What makes a better nanobody against MAGI-2

Our target is a PDZ domain from the scaffolding protein MAGI-2, short for Membrane Associated Guanylate Kinase Inverted-2. The site is a groove between a strand and a helix, together with the loops around it.

Here is the target: GSSGSSGYKELDVHLRRMESGFGFRILGGDEPGQPILIGAVIAMGSADRDGRLHPGDELVYVDGIPVAGKTHRYVIDLMHHAARNGQVNLTVRRKVLSGPSSG

And here is the starting nanobody: QVQLVESGGGLVQAGGSLRLSCAASGFTFSIDAMRWYRQAPGKEREWVAAIYVGDGSTYYADSVKGRFTISRDNAKNTVYLQMNSLKPEDTAVYYCNVESINRDFPTPEYWGQGTQVTVSA

Backbone model:
């Protein structure tokens, strides 16, 4: 079993590229099996202005391509490809709790 | 202008050790992580090791785990790769790479010129 005491939801986040990029950083994916998480949302960047992406979200798709279980480099390369299009669709998985809201 | 300068490469016999350095300069913003990559002739560039600046956590490719150690100077602008028990398969040009927290995906990646490591049998 892989379920915990809380559920998860997927969010689709569409970002437009700014001069500085998409405005977020990932953690993980350096060693095999290490999950890829949103590590930071850069102030005043595209992701911050959009407002939907949160640190701790698990990155699961980039432009529809699955990235769960993939490497840091794999995601970097996908993001370089997305940059040529000027935009990216991200799918993240976020832990949600039943009952009162809590992060 | 950001510059990364690798040094410490050379010719060494199998079983030997080398210490690579990567000196970083020209930064006006925060560095998030520093990484070593390598590229052998005719092969794709491959990741070797990473160190995260914030918490100092380190990560290694399976092929080098237990033999290589990535570290960072307290001055924060130099990263090292201690390479022990070297094998001919470690022969490659080694590059350091920097990610900036103030520049995001896809940022211009900052790369050094590379330093040659040659491990003779």
């Amino acid at each position: 079993g892989s379920s915990g005491s809380s559920g998860y939801k997927e969010l689709d986040v569409h970002l437009r590229r700014m001069e500085s990029g998409f405005g977020f950083r990932i953690l993980g994916g350096d060693e095999p099996g290490q999950p890829i998480l949103i590590g930071a949302v850069i102030a005043m960047g595209s992701a911050d202005r959009d407002g939907r992406l949160h640190p701790g979200d698990e990155l699961v798709y980039v432009d529809g391509i699955p990235v769960a279980g993939k490497t840091h480099r794999y995601v970097i390369d996908l993001m370089h490809h997305a940059a040529r299009n000027g935009q990216v669709n991200l799918t993240v998985r976020r832990k949600v709790l039943s009952g009162p809201s809590s992060g | 202008q950001v510059q990364l300068v690798e040094s410490g490469g050379g010719l060494v016999q199998a079983g030997g050790s080398l210490r690579l350095s990567c000196a970083a300069s020209g930064f006006t913003f925060s560095i998030d992580a520093m990484r070593w990559y390598r590229q052998a002739p005719g092969k794709e560039r491959e990741w070797v090791a990473a160190i995260y600046v914030g918490d100092g956590s380190t990560y290694y490719a399976d092929s080098v785990k237990g033999r290589f150690t990535i570290s960072r100077d307290n001055a924060k602008n130099t990263v090292y790769l201690q390479m022990n028990s070297l094998k001919p398969e470690d022969t490659a040009v080694y590059y350091c790479n920097v990610e900036s927290i103030n520049r995001d995906f896809p940022t211009p990646e900052y790369w050094g010129q590379g330093t040659q490591v040659t491990v003779s049998a």

We number each chain sequentially, without an antibody numbering scheme. Every structure and outcome here comes from computation on a predicted interface, and none is measured.

On the target, the strand runs from F24 to L27, and the helix presents H72, R73, I76, M79 and H80. One loop carries R17 through F22, and another carries D30, E31 and Q34. The starting binder lays its CDR3 loop in the groove, with F105 among the hydrophobic side chains. Each round makes one or more swaps in the running best and is compared with it.

1. We begin with R35F in the binder's CDR1, which is predicted to impair binding severely. The arginine forms a salt bridge with target D30, and also hydrogen-bonds to and rests against target H72. Phenylalanine offers neither the charge nor the hydrogen-bond donors, which probably explains why the variant has no reliable pose.

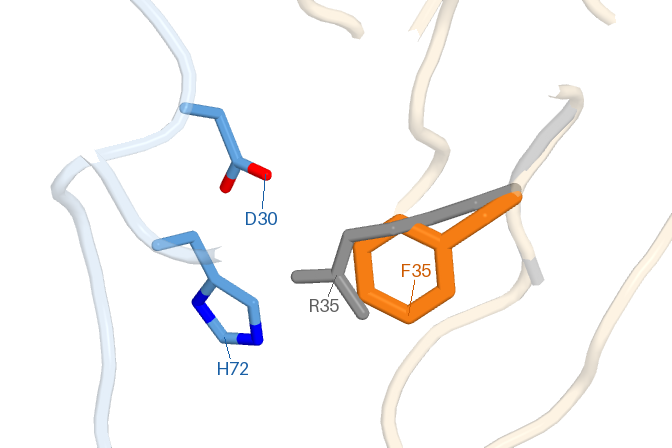
R35F is overlaid on the earlier pose near D30 and H72, with the old side chain gray, the new one orange and target residues blue. Only one of the repeated predictions is pictured each time, with dashes for its possible hydrogen bonds; only those that persist from model to model count as bonds in the text.

2. I101Q, in CDR3, is predicted to improve binding. The isoleucine only grazes target R25 and I42, whereas glutamine lies against R25 and hydrogen-bonds to it. An amide plausibly suits this charged neighbor better than a hydrocarbon does. Binder D32 also gains contact with target L27, though F105 now sits only loosely at the groove. This becomes the running best.

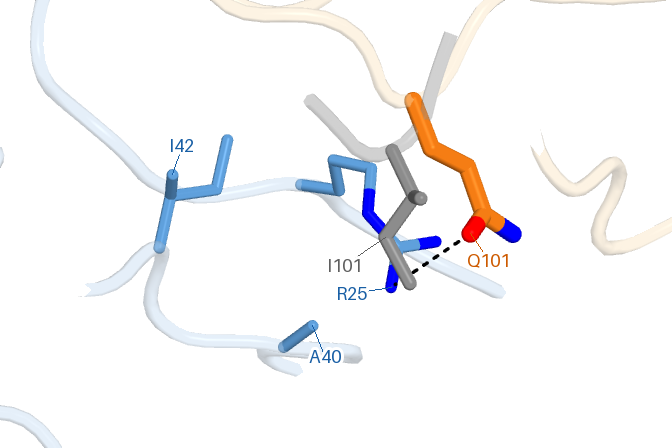
I101Q is shown with target R25, A40 and I42.

3. D104F, further along CDR3, is predicted to diminish binding. The aspartate brushes target S20 and G21. The phenylalanine makes a backbone hydrogen bond with S20, but its ring finds nothing to pack against. We may be exposing a greasy group for little return, so we keep the aspartate.

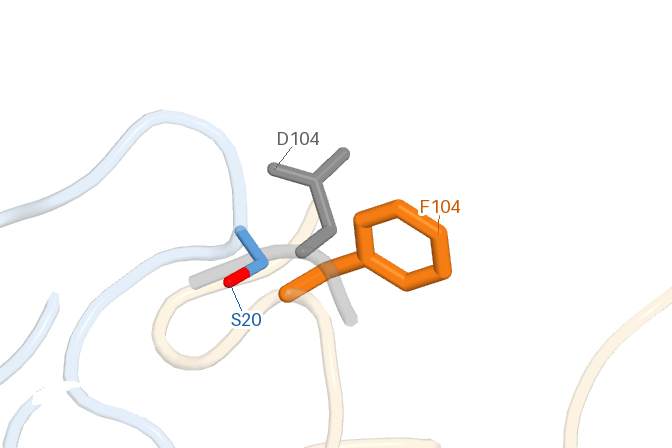
D104F is shown with target S20.

4. Next comes D32Y/Y59R/P106V, predicted to be strongly deleterious. In the running best, binder D32 pairs with target R25, Y59 lies against target E31 and Q34, and P106 touches target H80. Losing the salt bridge could matter, but with three swaps and no trustworthy pose we cannot assign blame.

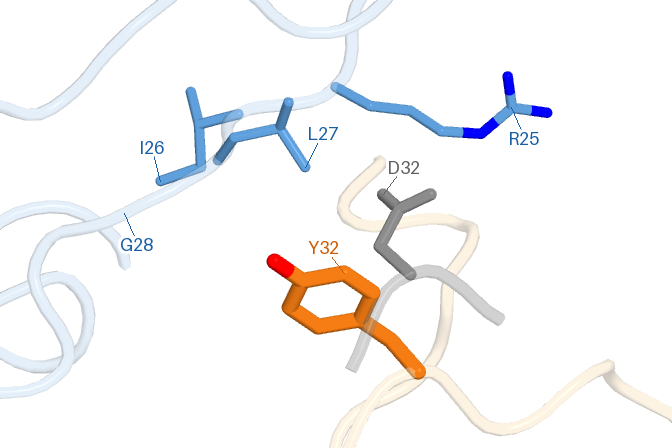
D32Y is shown with target R25, I26, L27 and G28.

5. With R35T/D104Y/F105Y, binding is predicted to diminish sharply. The two CDR3 residues being replaced make only faint contact, while threonine is too short and uncharged to reproduce the arginine's link to target D30. That loss would echo round 1, although the variant's placement is uncertain.

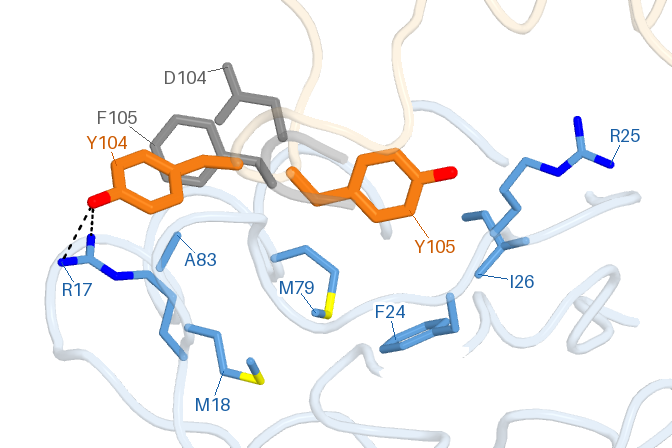
F105Y and D104Y are shown with target residues including R17, F24, I26 and M79.

6. D32N/R35Y/Y52M is predicted to impair binding greatly. It removes the charges that pair with target R25 and D30. It also removes the CDR2 tyrosine, which packs against target L27 and hydrogen-bonds to D30 and the G28 backbone. Methionine has no hydroxyl for that job, and no dependable pose emerges.

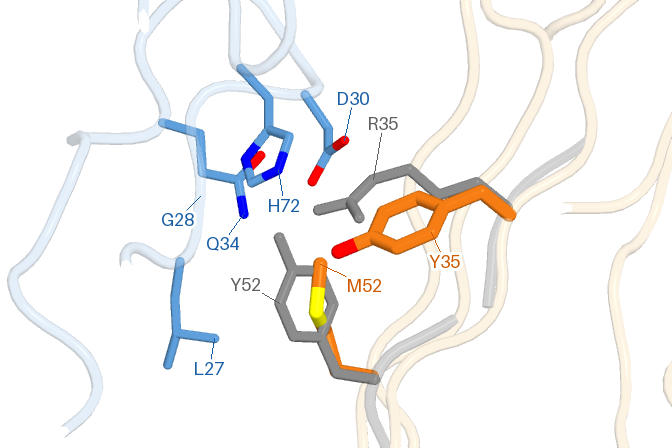
Y52M and R35Y are overlaid on the earlier pose near target L27, G28, D30 and H72.

7. For R35V/A50Q/P106G, the prediction is strongly deleterious, with the pose unresolved. Valine cannot pair with target D30, and glutamine may crowd the spot where the small binder A50 touches that same aspartate. Glycine gives up the proline's contact with target H80 and probably loosens CDR3.

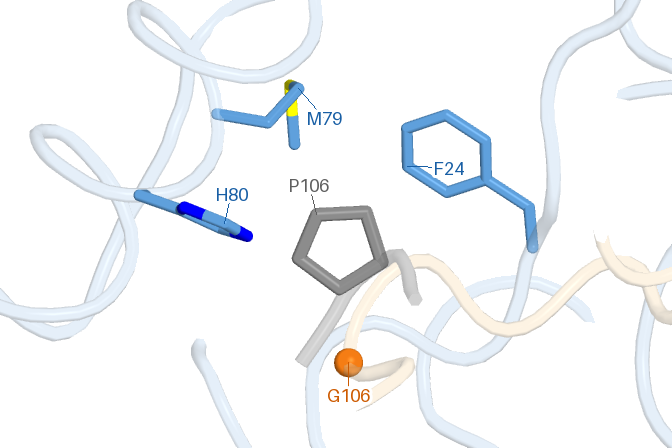
P106G is overlaid on the earlier pose near target F24, M79 and H80.

8. R35K/Y52F/R103P is predicted to diminish binding greatly. Two of these swaps look mild, yet lysine lacks arginine's broad, flat hydrogen-bonding group, and phenylalanine lacks tyrosine's hydroxyl. Proline, with no backbone NH, may disturb the backbone bond between binder R103 and target G21. The pose is unreliable, so any of these could be responsible.

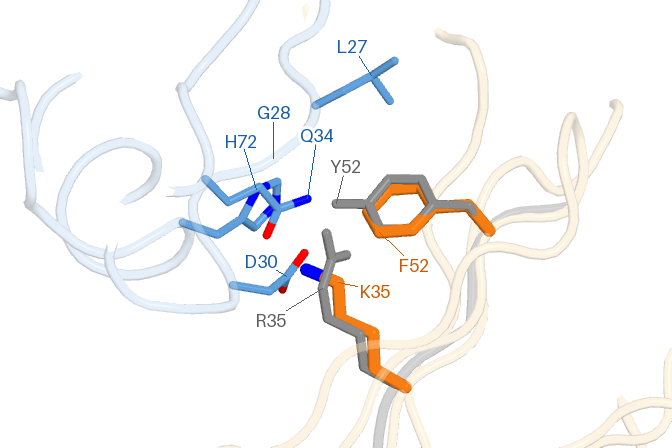
Y52F and R35K are overlaid on the earlier pose near target L27, G28, D30 and H72.

9. Q101Y/D104S/F105V, all in CDR3, is predicted to impair binding. It replaces the amide that hydrogen-bonds to target R25 and shrinks two residues that hardly engage the target. We may be undoing the gain of round 2, but the model cannot place this variant with confidence.

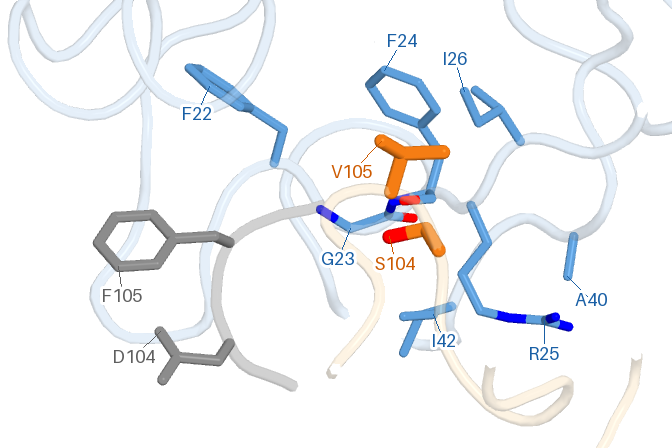
F105V and D104S are overlaid on the earlier pose near target F22 through I26.

10. D32F/Q101P/F105W is predicted to be deleterious. The tryptophan reaches target F22, I76 and M79, more than the loosely held phenylalanine manages. Binder F32 and P101 both still touch target R25, but the salt bridge and hydrogen bond are gone. The added packing apparently does not make up for those polar bonds.

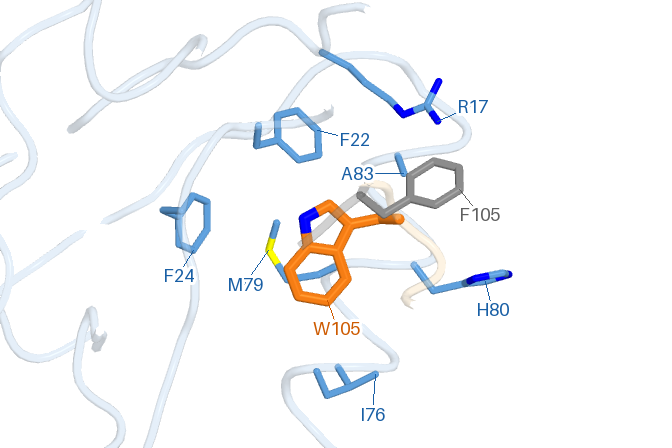
F105W is shown with target residues including F22, I76 and M79.

11. The single swap Y59T, in CDR2, is predicted to diminish binding. Tyrosine rests against target E31 and Q34, while the shorter threonine scarcely reaches that loop. Binder Y52 picks up a hydrogen bond to Q34, but the ring's broad surface seems to be worth more.

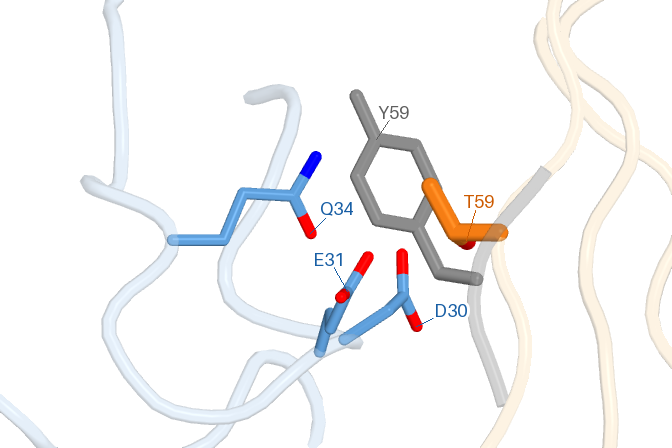
Y59T is shown with target D30, E31 and Q34.

12. Binding is predicted to be badly impaired by E109L, near the end of CDR3. The glutamate forms a salt bridge with R73 on the target helix. Leucine cannot, and no credible pose remains, which suggests that this charge helps hold the running best in place.

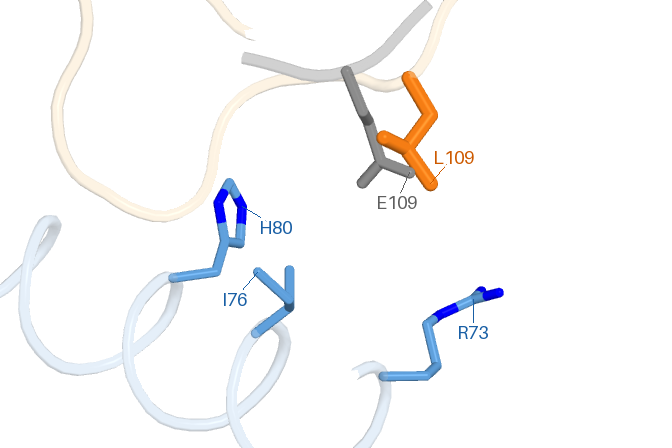
E109L is shown with target R73, I76 and H80.

13. T107S is predicted to be neutral. Threonine and serine both just skim target H80, so the missing methyl group probably has little to do. Elsewhere, binder Q101 gains a hydrogen bond to the target I26 backbone and D32 loses contact with target L27. We stay with the round 2 design.

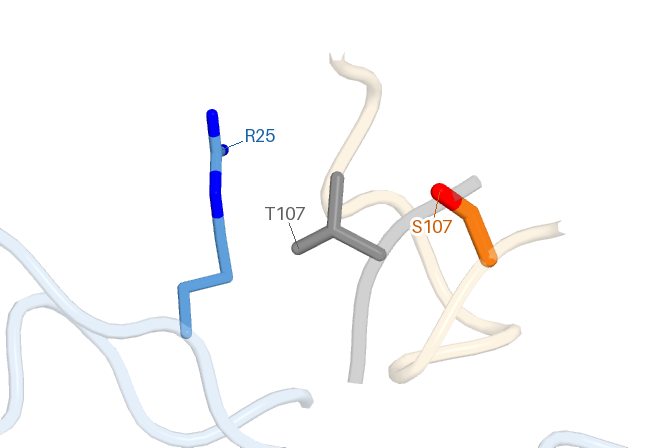
T107S is shown with target R25.

14. D32L/Y52Q/E109R is predicted to be highly deleterious. It removes the acids that pair with target R25 and R73, along with the ring against target L27. The new arginine could also repel R73, though without a settled pose that remains an inference.

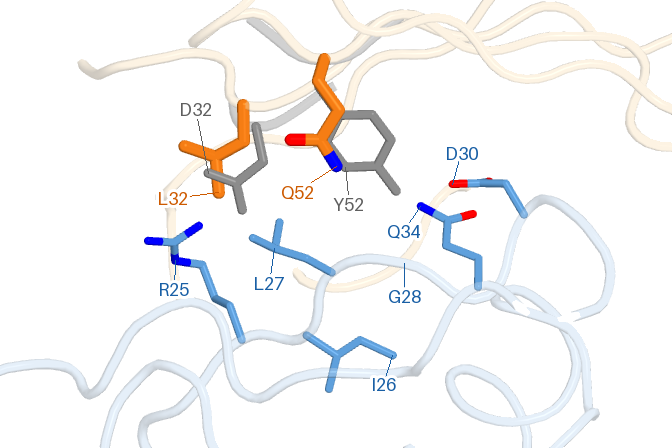
Y52Q and D32L are overlaid on the earlier pose near target R25, L27, G28 and D30.

15. Y52L/Q101R/F105W is predicted to diminish binding steeply. Leucine cannot make the tyrosine's hydrogen bonds to target G28 and D30, and arginine brings a positive charge to a position facing target R25. The pose is doubtful, so we cannot say whether the tryptophan packs as in round 10.

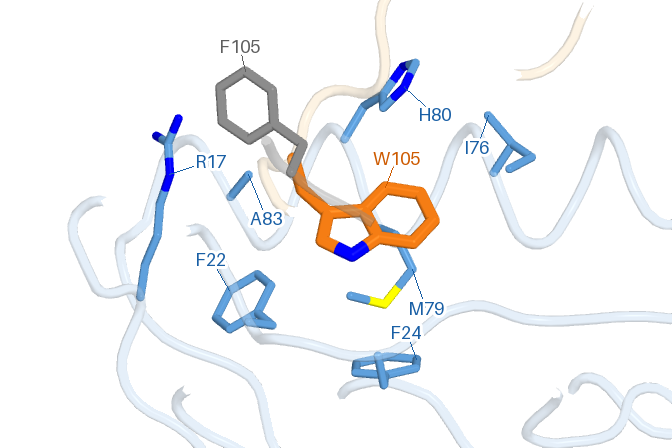
F105W is shown with target residues including F22, I76 and M79.

16. With Q101M/R103L/D104K, the prediction is impaired binding. Methionine gives up the amide that bonds to target R25, and the other swaps rearrange charge beside target S20 and G21. No firm pose is available to separate their effects.

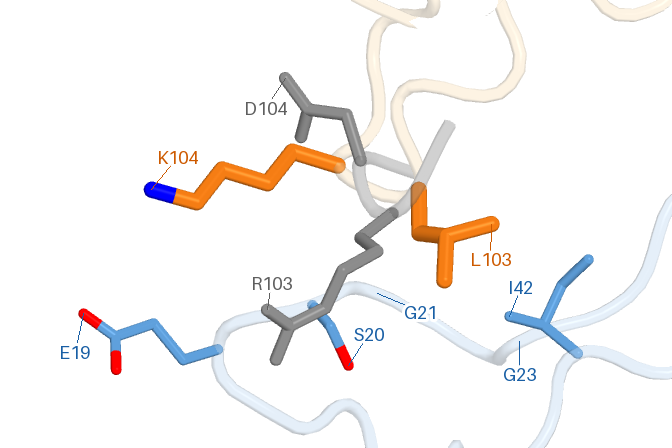
R103L and D104K are shown with target E19, S20, G21 and G23.

17. G54E/N102D/P106L is predicted to boost binding. In CDR2, glutamate reaches target G39 and A40, where glycine has no steady contact. Aspartate turns a marginal position into another salt bridge with target R25, and leucine extends the proline's contact from target H80 to A83.

Around them, binder Y52 engages target H72, D104 pairs with target R17, and F105 settles against target F24, I26, I76 and M79. No one swap can take the credit, and we carry all three into the new running best.

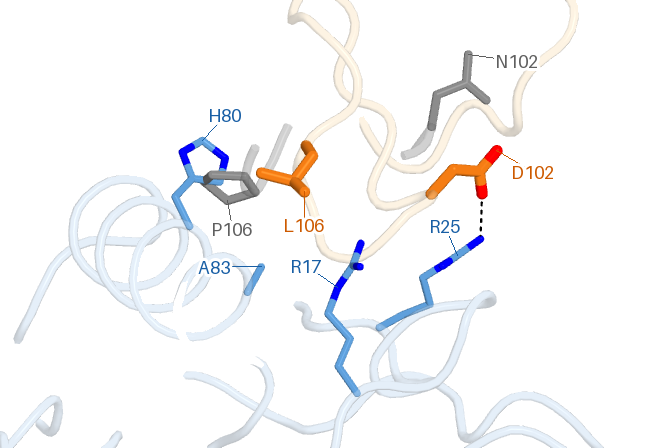
P106L and N102D are shown near target R17, R25, H80 and A83, with the old binder overlaid on the new pose.

18. D32Y/Q101V/D104F is predicted to impair binding heavily. It removes salt bridges to target R25 and R17, plus the glutamine that now hydrogen-bonds to the target I26 backbone. So many lost polar links may be why no convincing pose survives.

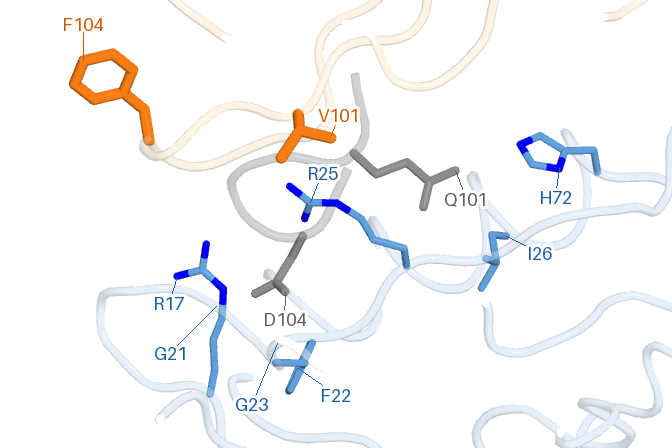
D104F and Q101V are overlaid on the earlier pose near target R17, F22, R25 and I26.

19. E54L/D104F/F105I is predicted to be beneficial. Leucine keeps the contacts with target G39 and A40 and adds the hydrophobic L27. In CDR3, F104 takes over the pocket formed by target F24, I26, I76 and M79, while I105 lies against target H80.

There are costs: the salt bridges to target R17 and R73 disappear, and binder R103 comes close to the like-charged R17. Unlike in round 3, however, the ring at 104 finds a pocket, perhaps because the neighboring swaps let the loop shift. We keep all three swaps.

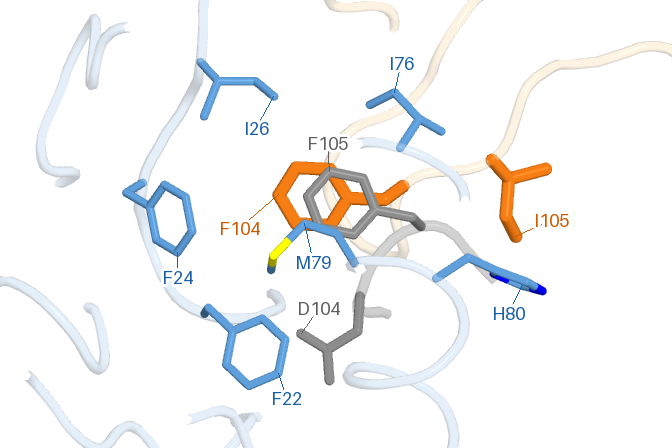
D104F and F105I are shown near target F24, I26, I76, M79 and H80, with the old binder overlaid on the new pose.

The round 19 design is the best overall. It carries G54L/I101Q/N102D/D104F/F105I/P106L, has a confidently modelled interface, and is predicted to bind far better than the start.

Here is its sequence: QVQLVESGGGLVQAGGSLRLSCAASGFTFSIDAMRWYRQAPGKEREWVAAIYVLDGSTYYADSVKGRFTISRDNAKNTVYLQMNSLKPEDTAVYYCNVESQDRFILTPEYWGQGTQVTVSA

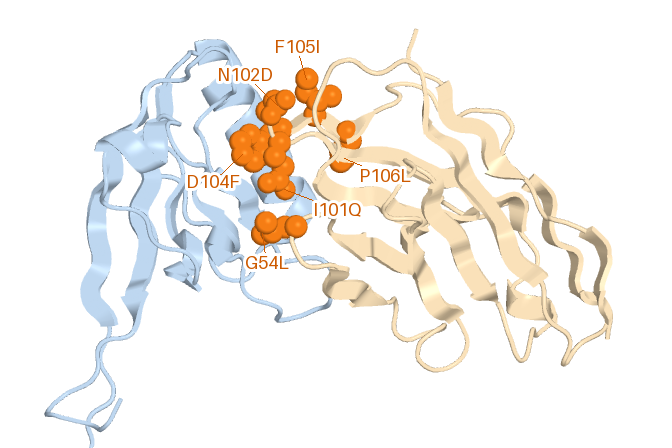
The final complex has the target in pale blue, the binder in pale orange and the changed side chains as orange spheres.

So what does this target want? The predictions favor a hydrophobic anchor in the groove with polar partners around it. On the binder, that means phenylalanine at 104 in the pocket, with aliphatic residues at 105 and 106 along the helix and at 54 beside target L27. These arrive in combinations, so their individual worth is uncertain.

Target R25 is best served by binder acids at 32 and 102 and an amide at 101. Target D30 and H72 favor arginine at 35 and tyrosine at 52, with binder E99 also bonding to H72. Tyrosine at 59 covers target E31 and Q34, while binder K65 pairs with E31.

The predictions argue against replacing binder R35, shortening Y59, trading the polar partners of target R25 for hydrophobic ones, or adding a ring with nowhere to pack. They also favor keeping binder E109, although the final pose does without its salt bridge.